Side-chain replacements in a minibinder against an AMP-binding enzyme domain

The target is an AMP-binding enzyme C-terminal domain-containing protein from a Desulfobacteraceae bacterium: MKITGRLKDVIVRDGAEIYPTELEEVLYKLPEISEVQVFGFPHPERGQEIAAWIKVKEGAKLSLERVAEFAGEEMDKEIEPRYFKFVSEFPMTRSGKVQKFKLAEMAQKEYLEG

The starting design is a 71-residue helical minibinder: HFSEKEVREIMKAAWEMHREALRNEASAEAVEELIRELREIVSMLGDSKGKSFINSMINMLEEYLDDLADQ

A model of the two together, with the target as the first chain:
């Protein structure tokens, strides 16, 4: 039985509840992906918006256009991330936990302020 | 309940607190007090998009508190 996600991690966009882990599972079907983080951030018109930030495997080739195409093929429009980005590393605690709140703040600044 | 001006001031404080949290400079006490204020704003709202927006801000601050506790 798959865990659909924690209540704290649910994203609510335009009233739809989106579970990041379900979207991450779809994106992991792309073999070039080493790690993906799907997360929500505050959005003035939608309540929250969704980004997927991706680490690509060493030596692999993957374009953001291919990622967006794949997501559109495999996900309903209602749950599809709006933004995709490649990153070299994720912010982490000393224990190695990814700090999604820092990703959300960075996305807020990158997509909505700039 | 907060006035419209107070809501704007709380929202500005919330953005500054997120920036302080990004720098690992936000105190747990200050974050907890701000979360209480944001939750009161949520209770005042009638629309789901406004609630979702502010709940997203609260969730970011709550994650920061969890990370502080997980030292």
């Amino acid at each position: 039985m798959k865990i659909t996600g924690r209540l704290k991690d649910v994203i609510v966009r335009d009233g739809a509840e989106i579970y990041p882990t379900e979207l991450e599972e779809v994106l992991y079907k792309l073999p070039e992906i080493s790690e993906v983080q799907v997360f929500g951030f505050p959005h003035p018109e939608r309540g929250q918006e969704i980004a997927a930030w991706i680490k690509v495997k060493e030596g692999a080739k993957l374009s953001l256009e291919r990622v967006a195409e794949f997501a559109g093929e495999e996900m309903d429009k209602e749950i599809e991330p709006r933004y995709f980005k490649f990153v070299s590393e994720f912010p982490m605690t000393r224990s190695g936990k990814v700090q999604k709140f820092k990703l959300a703040e960075m996305a807020q600044k990158e997509y909505l302020e700039g | 309940h907060f006035s419209e001006k107070e809501v704007r001031e709380i929202m500005k404080a919330a953005w500054e607190m997120h920036r302080e949290a990004l720098r690992n400079e936000a105190s747990a006490e200050a974050v907890e007090e701000l979360i209480r204020e944001l939750r009161e704003i949520v209770s005042m709202l009638g629309d789901s998009k406004g609630k979702s927006f502010i709940n997203s801000m609260i969730n970011m601050l709550e994650e920061y508190l969890d990370d502080l506790a997980d030292q």

The site on the target includes a stretch from F41 to Q48, a helical face bearing K100, F101, A104, E105 and Q108, nearby loop residues T93, S95, K97 and Q99, and K8, D9 and V12. The binder meets it with helices 1 and 3.

All structures and binding outcomes here come from computer prediction, not measurement. Each mutant is compared with the parent, meaning the best design so far, and every replacement is in the binder.

1. Does E63Q, in helix 3, affect how the binder binds? Result: It seems to, as predicted binding weakens. The parent's E63 rests against target K100 and F101 and hydrogen-bonds to their backbone. The mutant cannot be placed with confidence. Glutamine keeps the size but drops the charge, so a negative group may matter beside this lysine and the backbone amides.

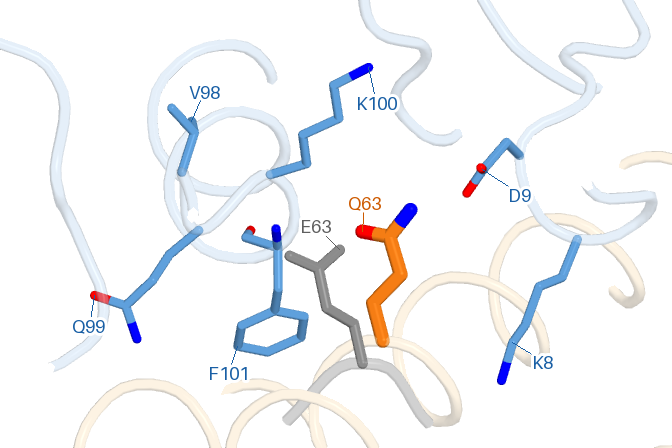
E63Q near target Q99, K100 and F101, with the old side chain in gray, the new one in orange and target residues in blue. In every panel, a dashed line is a polar contact in that particular model; only those that persist from model to model count as bonds in the text.

2. Is S52K an upgrade over the parent? Result: No, it is a predicted downgrade. S52, in helix 3, sits against target V12 and G47 and hydrogen-bonds to the V12 backbone. No reliable binding mode emerges with lysine, which is probably too long for a spot so close to the target's main chain.

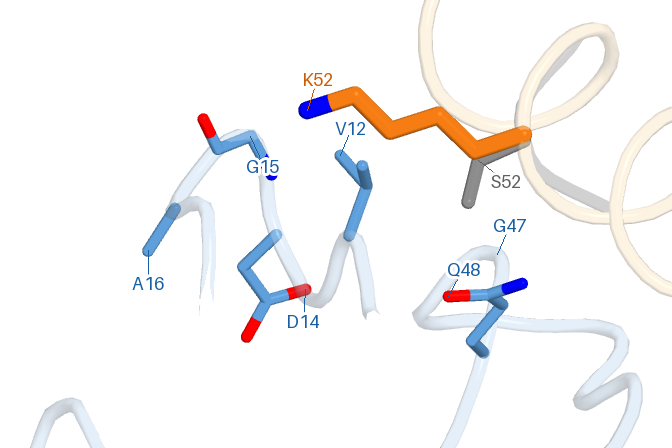
S52K, overlaid on the parent's pose, near target V12, G47 and Q48.

3. Is the F53W mutant better, worse or tied? Result: Worse, by prediction. F53, in helix 3, lays its ring against target P42, H43, P44 and G47. The tryptophan mutant's position on the target is uncertain. Aromatic rings generally pair well with proline, but a fused double ring may be too bulky here.

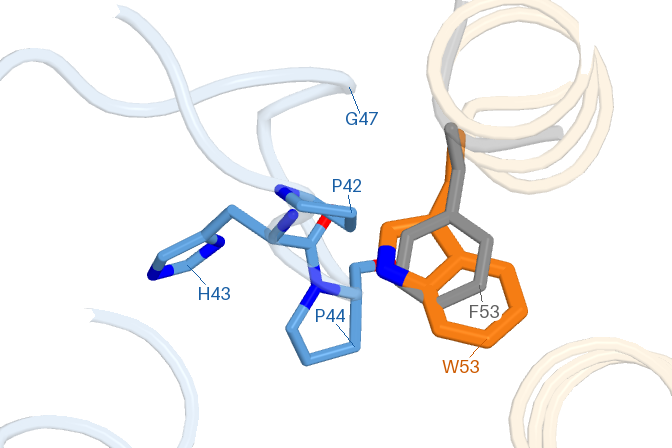
F53W beside target P42, H43, P44 and G47.

4. What does F53L do to recognition of the target? Result: Predicted recognition suffers. Leucine is still hydrophobic, yet the model finds no convincing complex. Its branched side chain probably cannot match the flat face that phenylalanine presents to target P42 and P44.

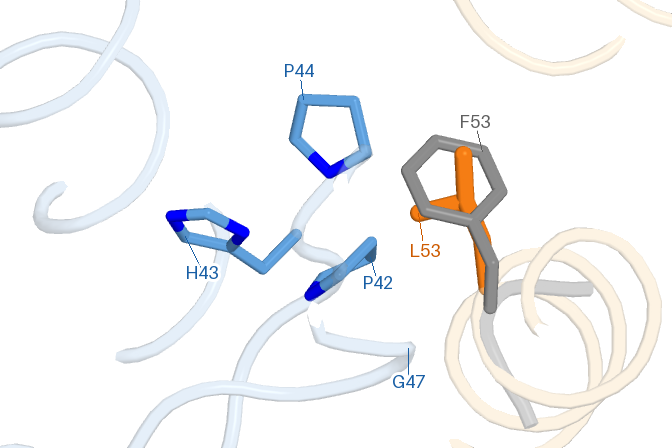
L53 of the F53L mutant, overlaid on the parent's pose, with target P42, H43, P44 and G47.

5. After K49D and F53Q together, does the binder hold on more or less tightly? Result: Less tightly, the model suggests. K49, in helix 3, touches target R46 and forms a salt bridge with target D14. Aspartate could repel D14, while glutamine removes the ring at 53. The mutant has no dependable placement, and either replacement could be responsible.

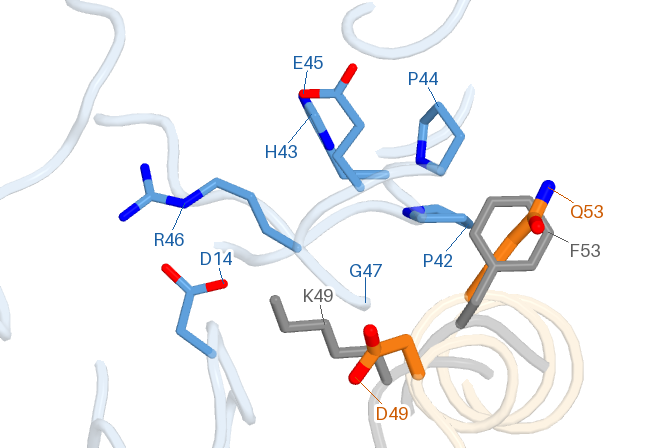
K49D and F53Q, overlaid on the parent's pose, near target D14, P42, P44, R46 and G47.

6. Does K49Y with E63R make a better, worse or equivalent binder? Result: A worse binder, as modelled. Tyrosine gives up the charge that paired with target D14, and arginine brings a positive charge toward target K100. The complex is too uncertain to read new contacts from, and the effects cannot be separated.

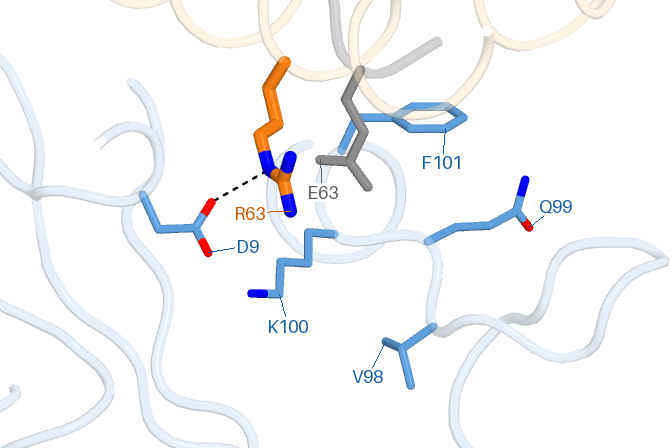
The E63R replacement of this mutant near target Q99, K100 and F101.

7. Does F53V change binding? Result: It appears to, with weaker binding predicted. The model cannot settle where the mutant sits. Valine is short and likely leaves much of target P42 to P44 uncovered. As a beta-branched residue, it is also less comfortable in a helix.

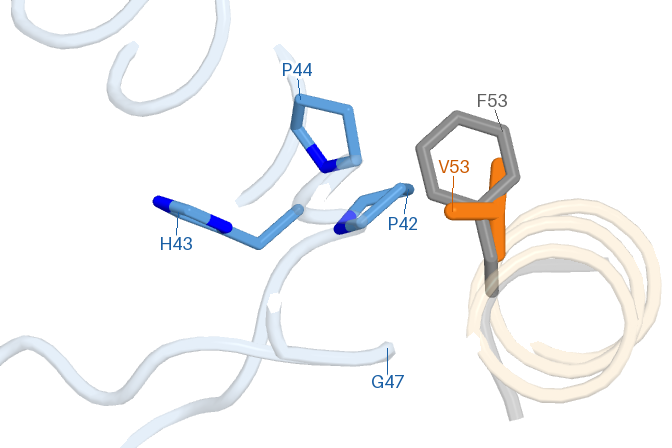
F53V, overlaid on the parent's pose, beside target P42, H43, P44 and G47.

8. Is R19K, in helix 1, a step up from the parent? Result: No, the prediction is a step down. R19 forms a salt bridge with target E113 while lying near the like charge of target K109. Lysine keeps the charge, but no trustworthy arrangement is found. Arginine's longer reach and broader hydrogen-bonding group may be what suits E113.

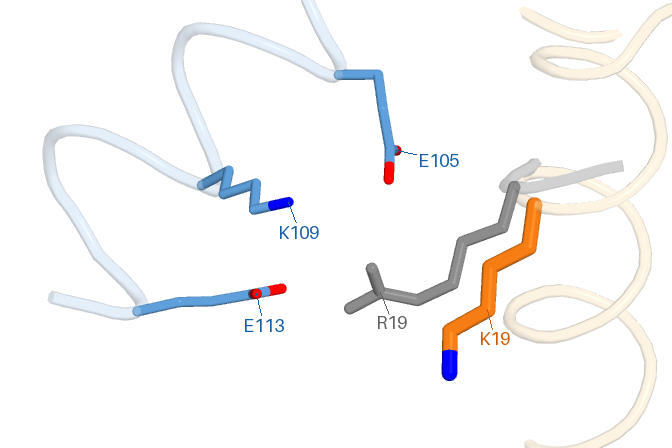
R19K among target E105, K109 and E113.

9. Which tag fits Y64E: better, worse or tie? Result: Worse, in the model. Y64, in helix 3, lies against target F101, ring to ring. The mutant's placement is unresolved, plausibly because a charged glutamate is a poor partner for that nonpolar surface.

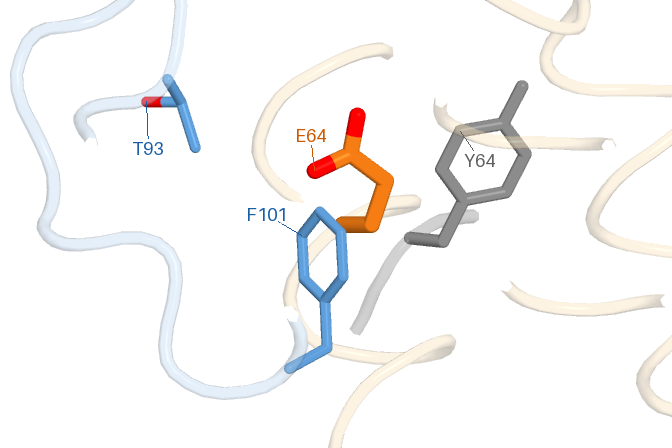
Y64E near target T93 and F101.

10. How does E63R alone affect recognition? Result: Recognition is predicted to suffer. Again no credible complex forms, so this replacement is harmful even without K49Y. Arginine cannot accept backbone hydrogen bonds through its side chain as E63 does, and it may repel target K100. Together with E63Q, this suggests that the site prefers an acid.

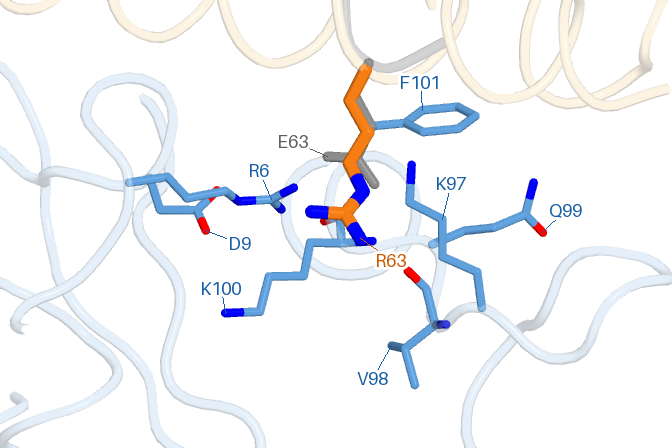
E63R, overlaid on the parent's pose, near target K97, Q99, K100 and F101.

11. With L22A and N24A, is binding tighter or looser? Result: Looser, by prediction. Both helix 1 residues meet target K102, L22 by nonpolar contact and N24 by a hydrogen bond. Alanines offer neither the reach nor the polar group, which may explain the ill-defined complex. Their separate contributions are unknown.

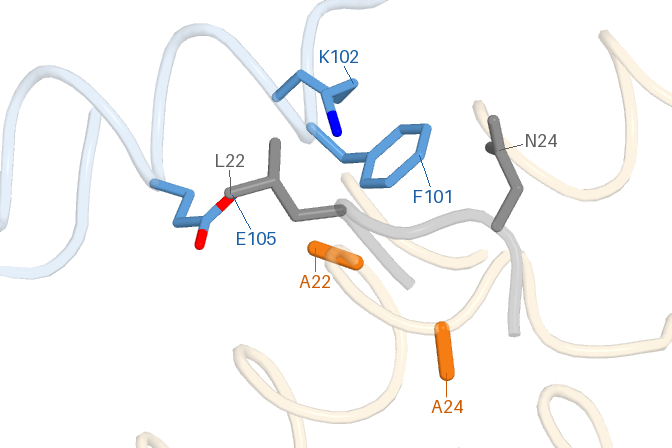
L22A and N24A near target F101, K102 and E105.

12. How does Y64A with D66E rate: better, worse or equivalent? Result: A worse predicted binder. Alanine removes the ring that meets target F101, and glutamate lengthens the helix 3 acid that pairs with target K8. The mutant is not docked with any certainty. Losing the ring would fit the Y64E result, but D66E may contribute too.

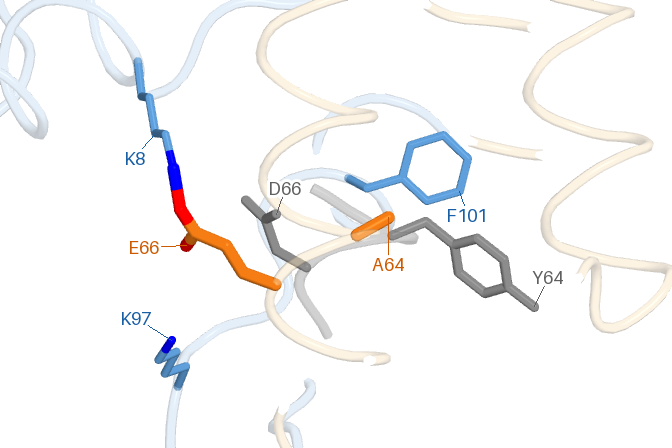
Y64A and D66E near target K8, K97 and F101.

13. Does N59Q, in helix 3, make a difference to binding? Result: It seems to, as predicted binding improves greatly. N59 only grazes target K8, and the longer Q59 merely brushes target K8, D9, V10 and Q48. Elsewhere, binder M11 gains contact with target P44, binder L22 shifts from target K102 to F101, and binder K49 trades its packing on target D14 for E45. Binder R19 no longer sits close to target K109. The binder may be seating itself better, though Q59's own contacts do not explain so large a gain. This mutant becomes the parent.

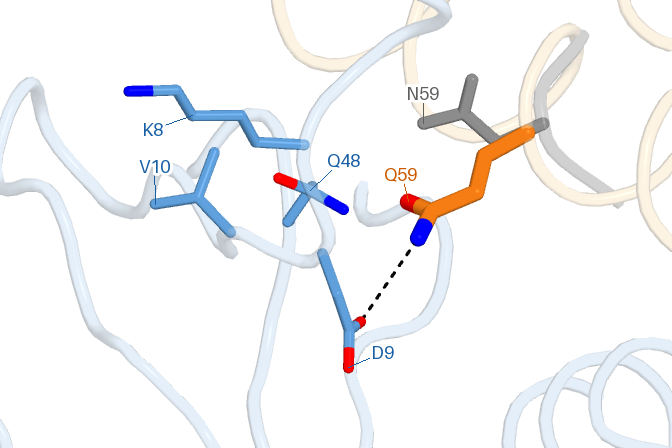
N59Q near target K8, D9, V10 and Q48.

14. Is E33A with F53Y an upgrade? Result: Yes, a predicted upgrade. Position 33, in helix 2, has no lasting target contact before or after. Y53 keeps phenylalanine's contacts with target P42, H43, P44 and G47, consistent with a single aromatic ring fitting here. Binder S52 adds a backbone hydrogen bond to target Q48, and binder E63 gains packing against target F101. Neither replacement can be credited alone, and both carry forward.

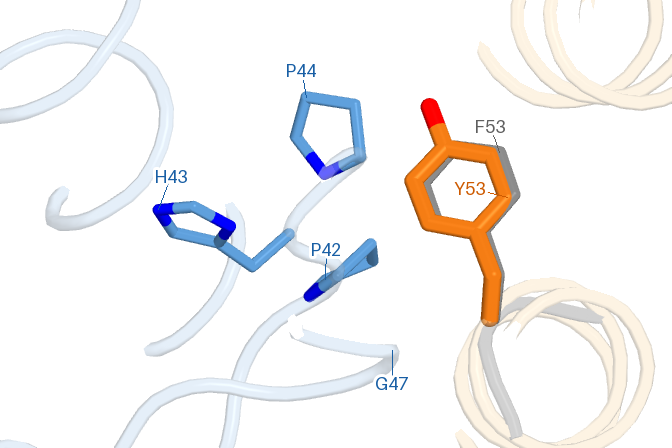
The F53Y replacement beside target P42, H43, P44 and G47.

15. Is M11V, in helix 1, better, worse or a tie? Result: About a tie in predicted binding. M11 reaches target P44, whereas the shorter valine makes no consistent contact. Binder S52 also loses its hold on target V12 and G47. Meanwhile, binder S56 hydrogen-bonds to the target G47 backbone, and binder Q59 to target Q48 and the V10 backbone. These gains may offset the losses. The parent keeps M11.

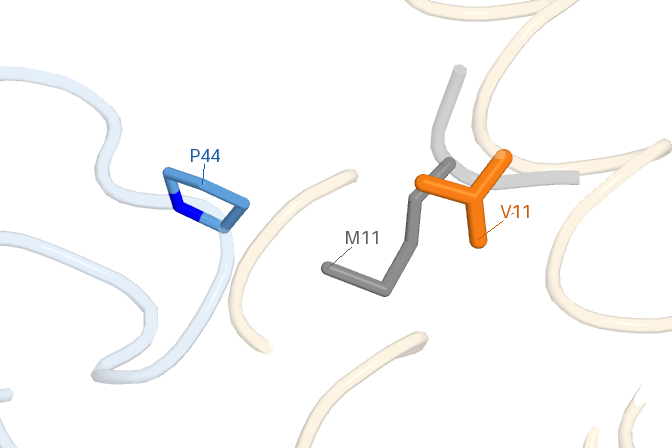
M11V near target P44.

16. What does K49V do to recognition? Result: Predicted recognition improves. Valine touches target E45 just as this parent's lysine does, and binder D66 gains a salt bridge with target K8. A positive charge thus looks unnecessary at 49 in this parent, although the local contacts do not explain the improvement. The earlier aspartate and tyrosine came with other replacements, so they offer no clean comparison. K49V is kept.

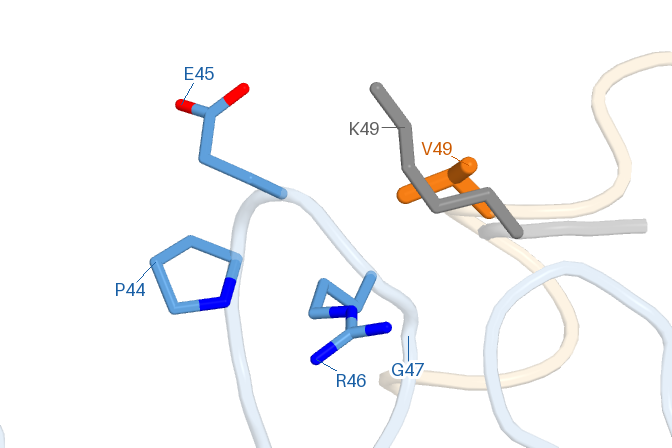
K49V near target P44, E45, R46 and G47.

17. After E63D, does the binder grip more or less firmly? Result: More firmly, the model suggests. E63 touches target K100 and hydrogen-bonds to the target F101 backbone. D63 gives up that bond but nestles against both residues, and binder M57 gains contact with target P42. Unlike glutamine or arginine, aspartate preserves the negative charge, and its shorter side chain may let helix 3 settle more snugly. E63D is kept.

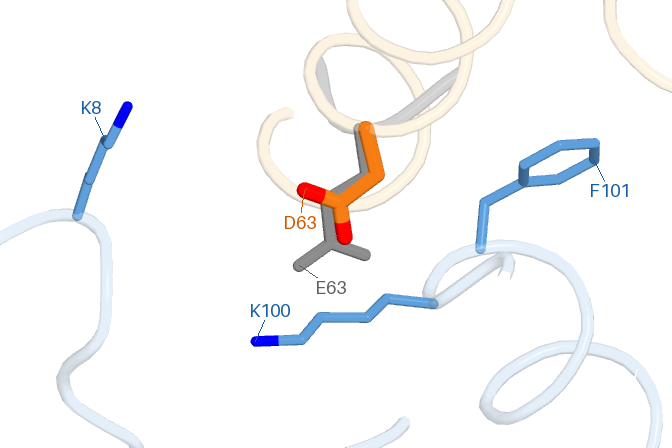
E63D near target K8, K100 and F101.

The best design overall carries E33A, K49V, F53Y, N59Q and E63D. Its interface is modelled with confidence, and it is predicted to bind far better than the start: HFSEKEVREIMKAAWEMHREALRNEASAEAVEALIRELREIVSMLGDSVGKSYINSMIQMLEDYLDDLADQ

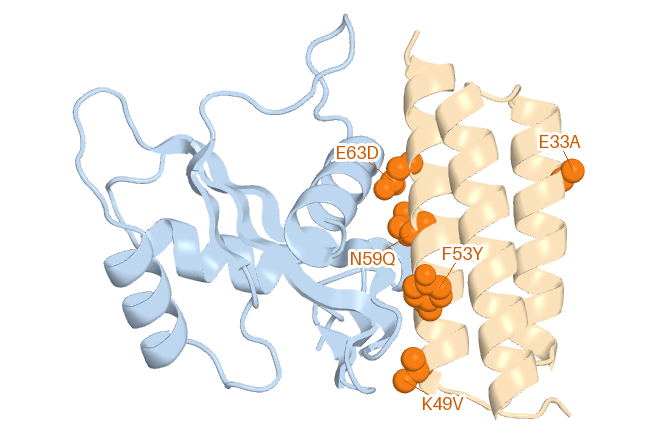
The final complex, with the target in pale blue, the binder in pale orange and side chains that differ from the start as orange spheres.

So what does this target want? The predictions favor nonpolar cover for its P42 to P44 stretch: a single aromatic ring at binder position 53, surrounded by W15, M57 and M60, with M11 apparently less important. Target F101 is met by binder Y64 and L22, and keeping the ring at 64 looks prudent.

Among polar positions, the predictions favor a small serine at 52 against target V12 and G47, an acid at 63 beside target K100, preferably aspartate, and arginine at 19 for target E113. Binder D67 pairs with target K97 and Q99, and binder D70 hydrogen-bonds to target T93 and S95, though neither was varied. Glutamine at 59 gives the largest predicted gain and valine at 49 helps, both for unclear reasons.

The predictions argue against lysine at 19 or 52, tryptophan or aliphatic residues at 53, glutamine or arginine at 63, glutamate at 64, and trimming 22 and 24 together to alanine.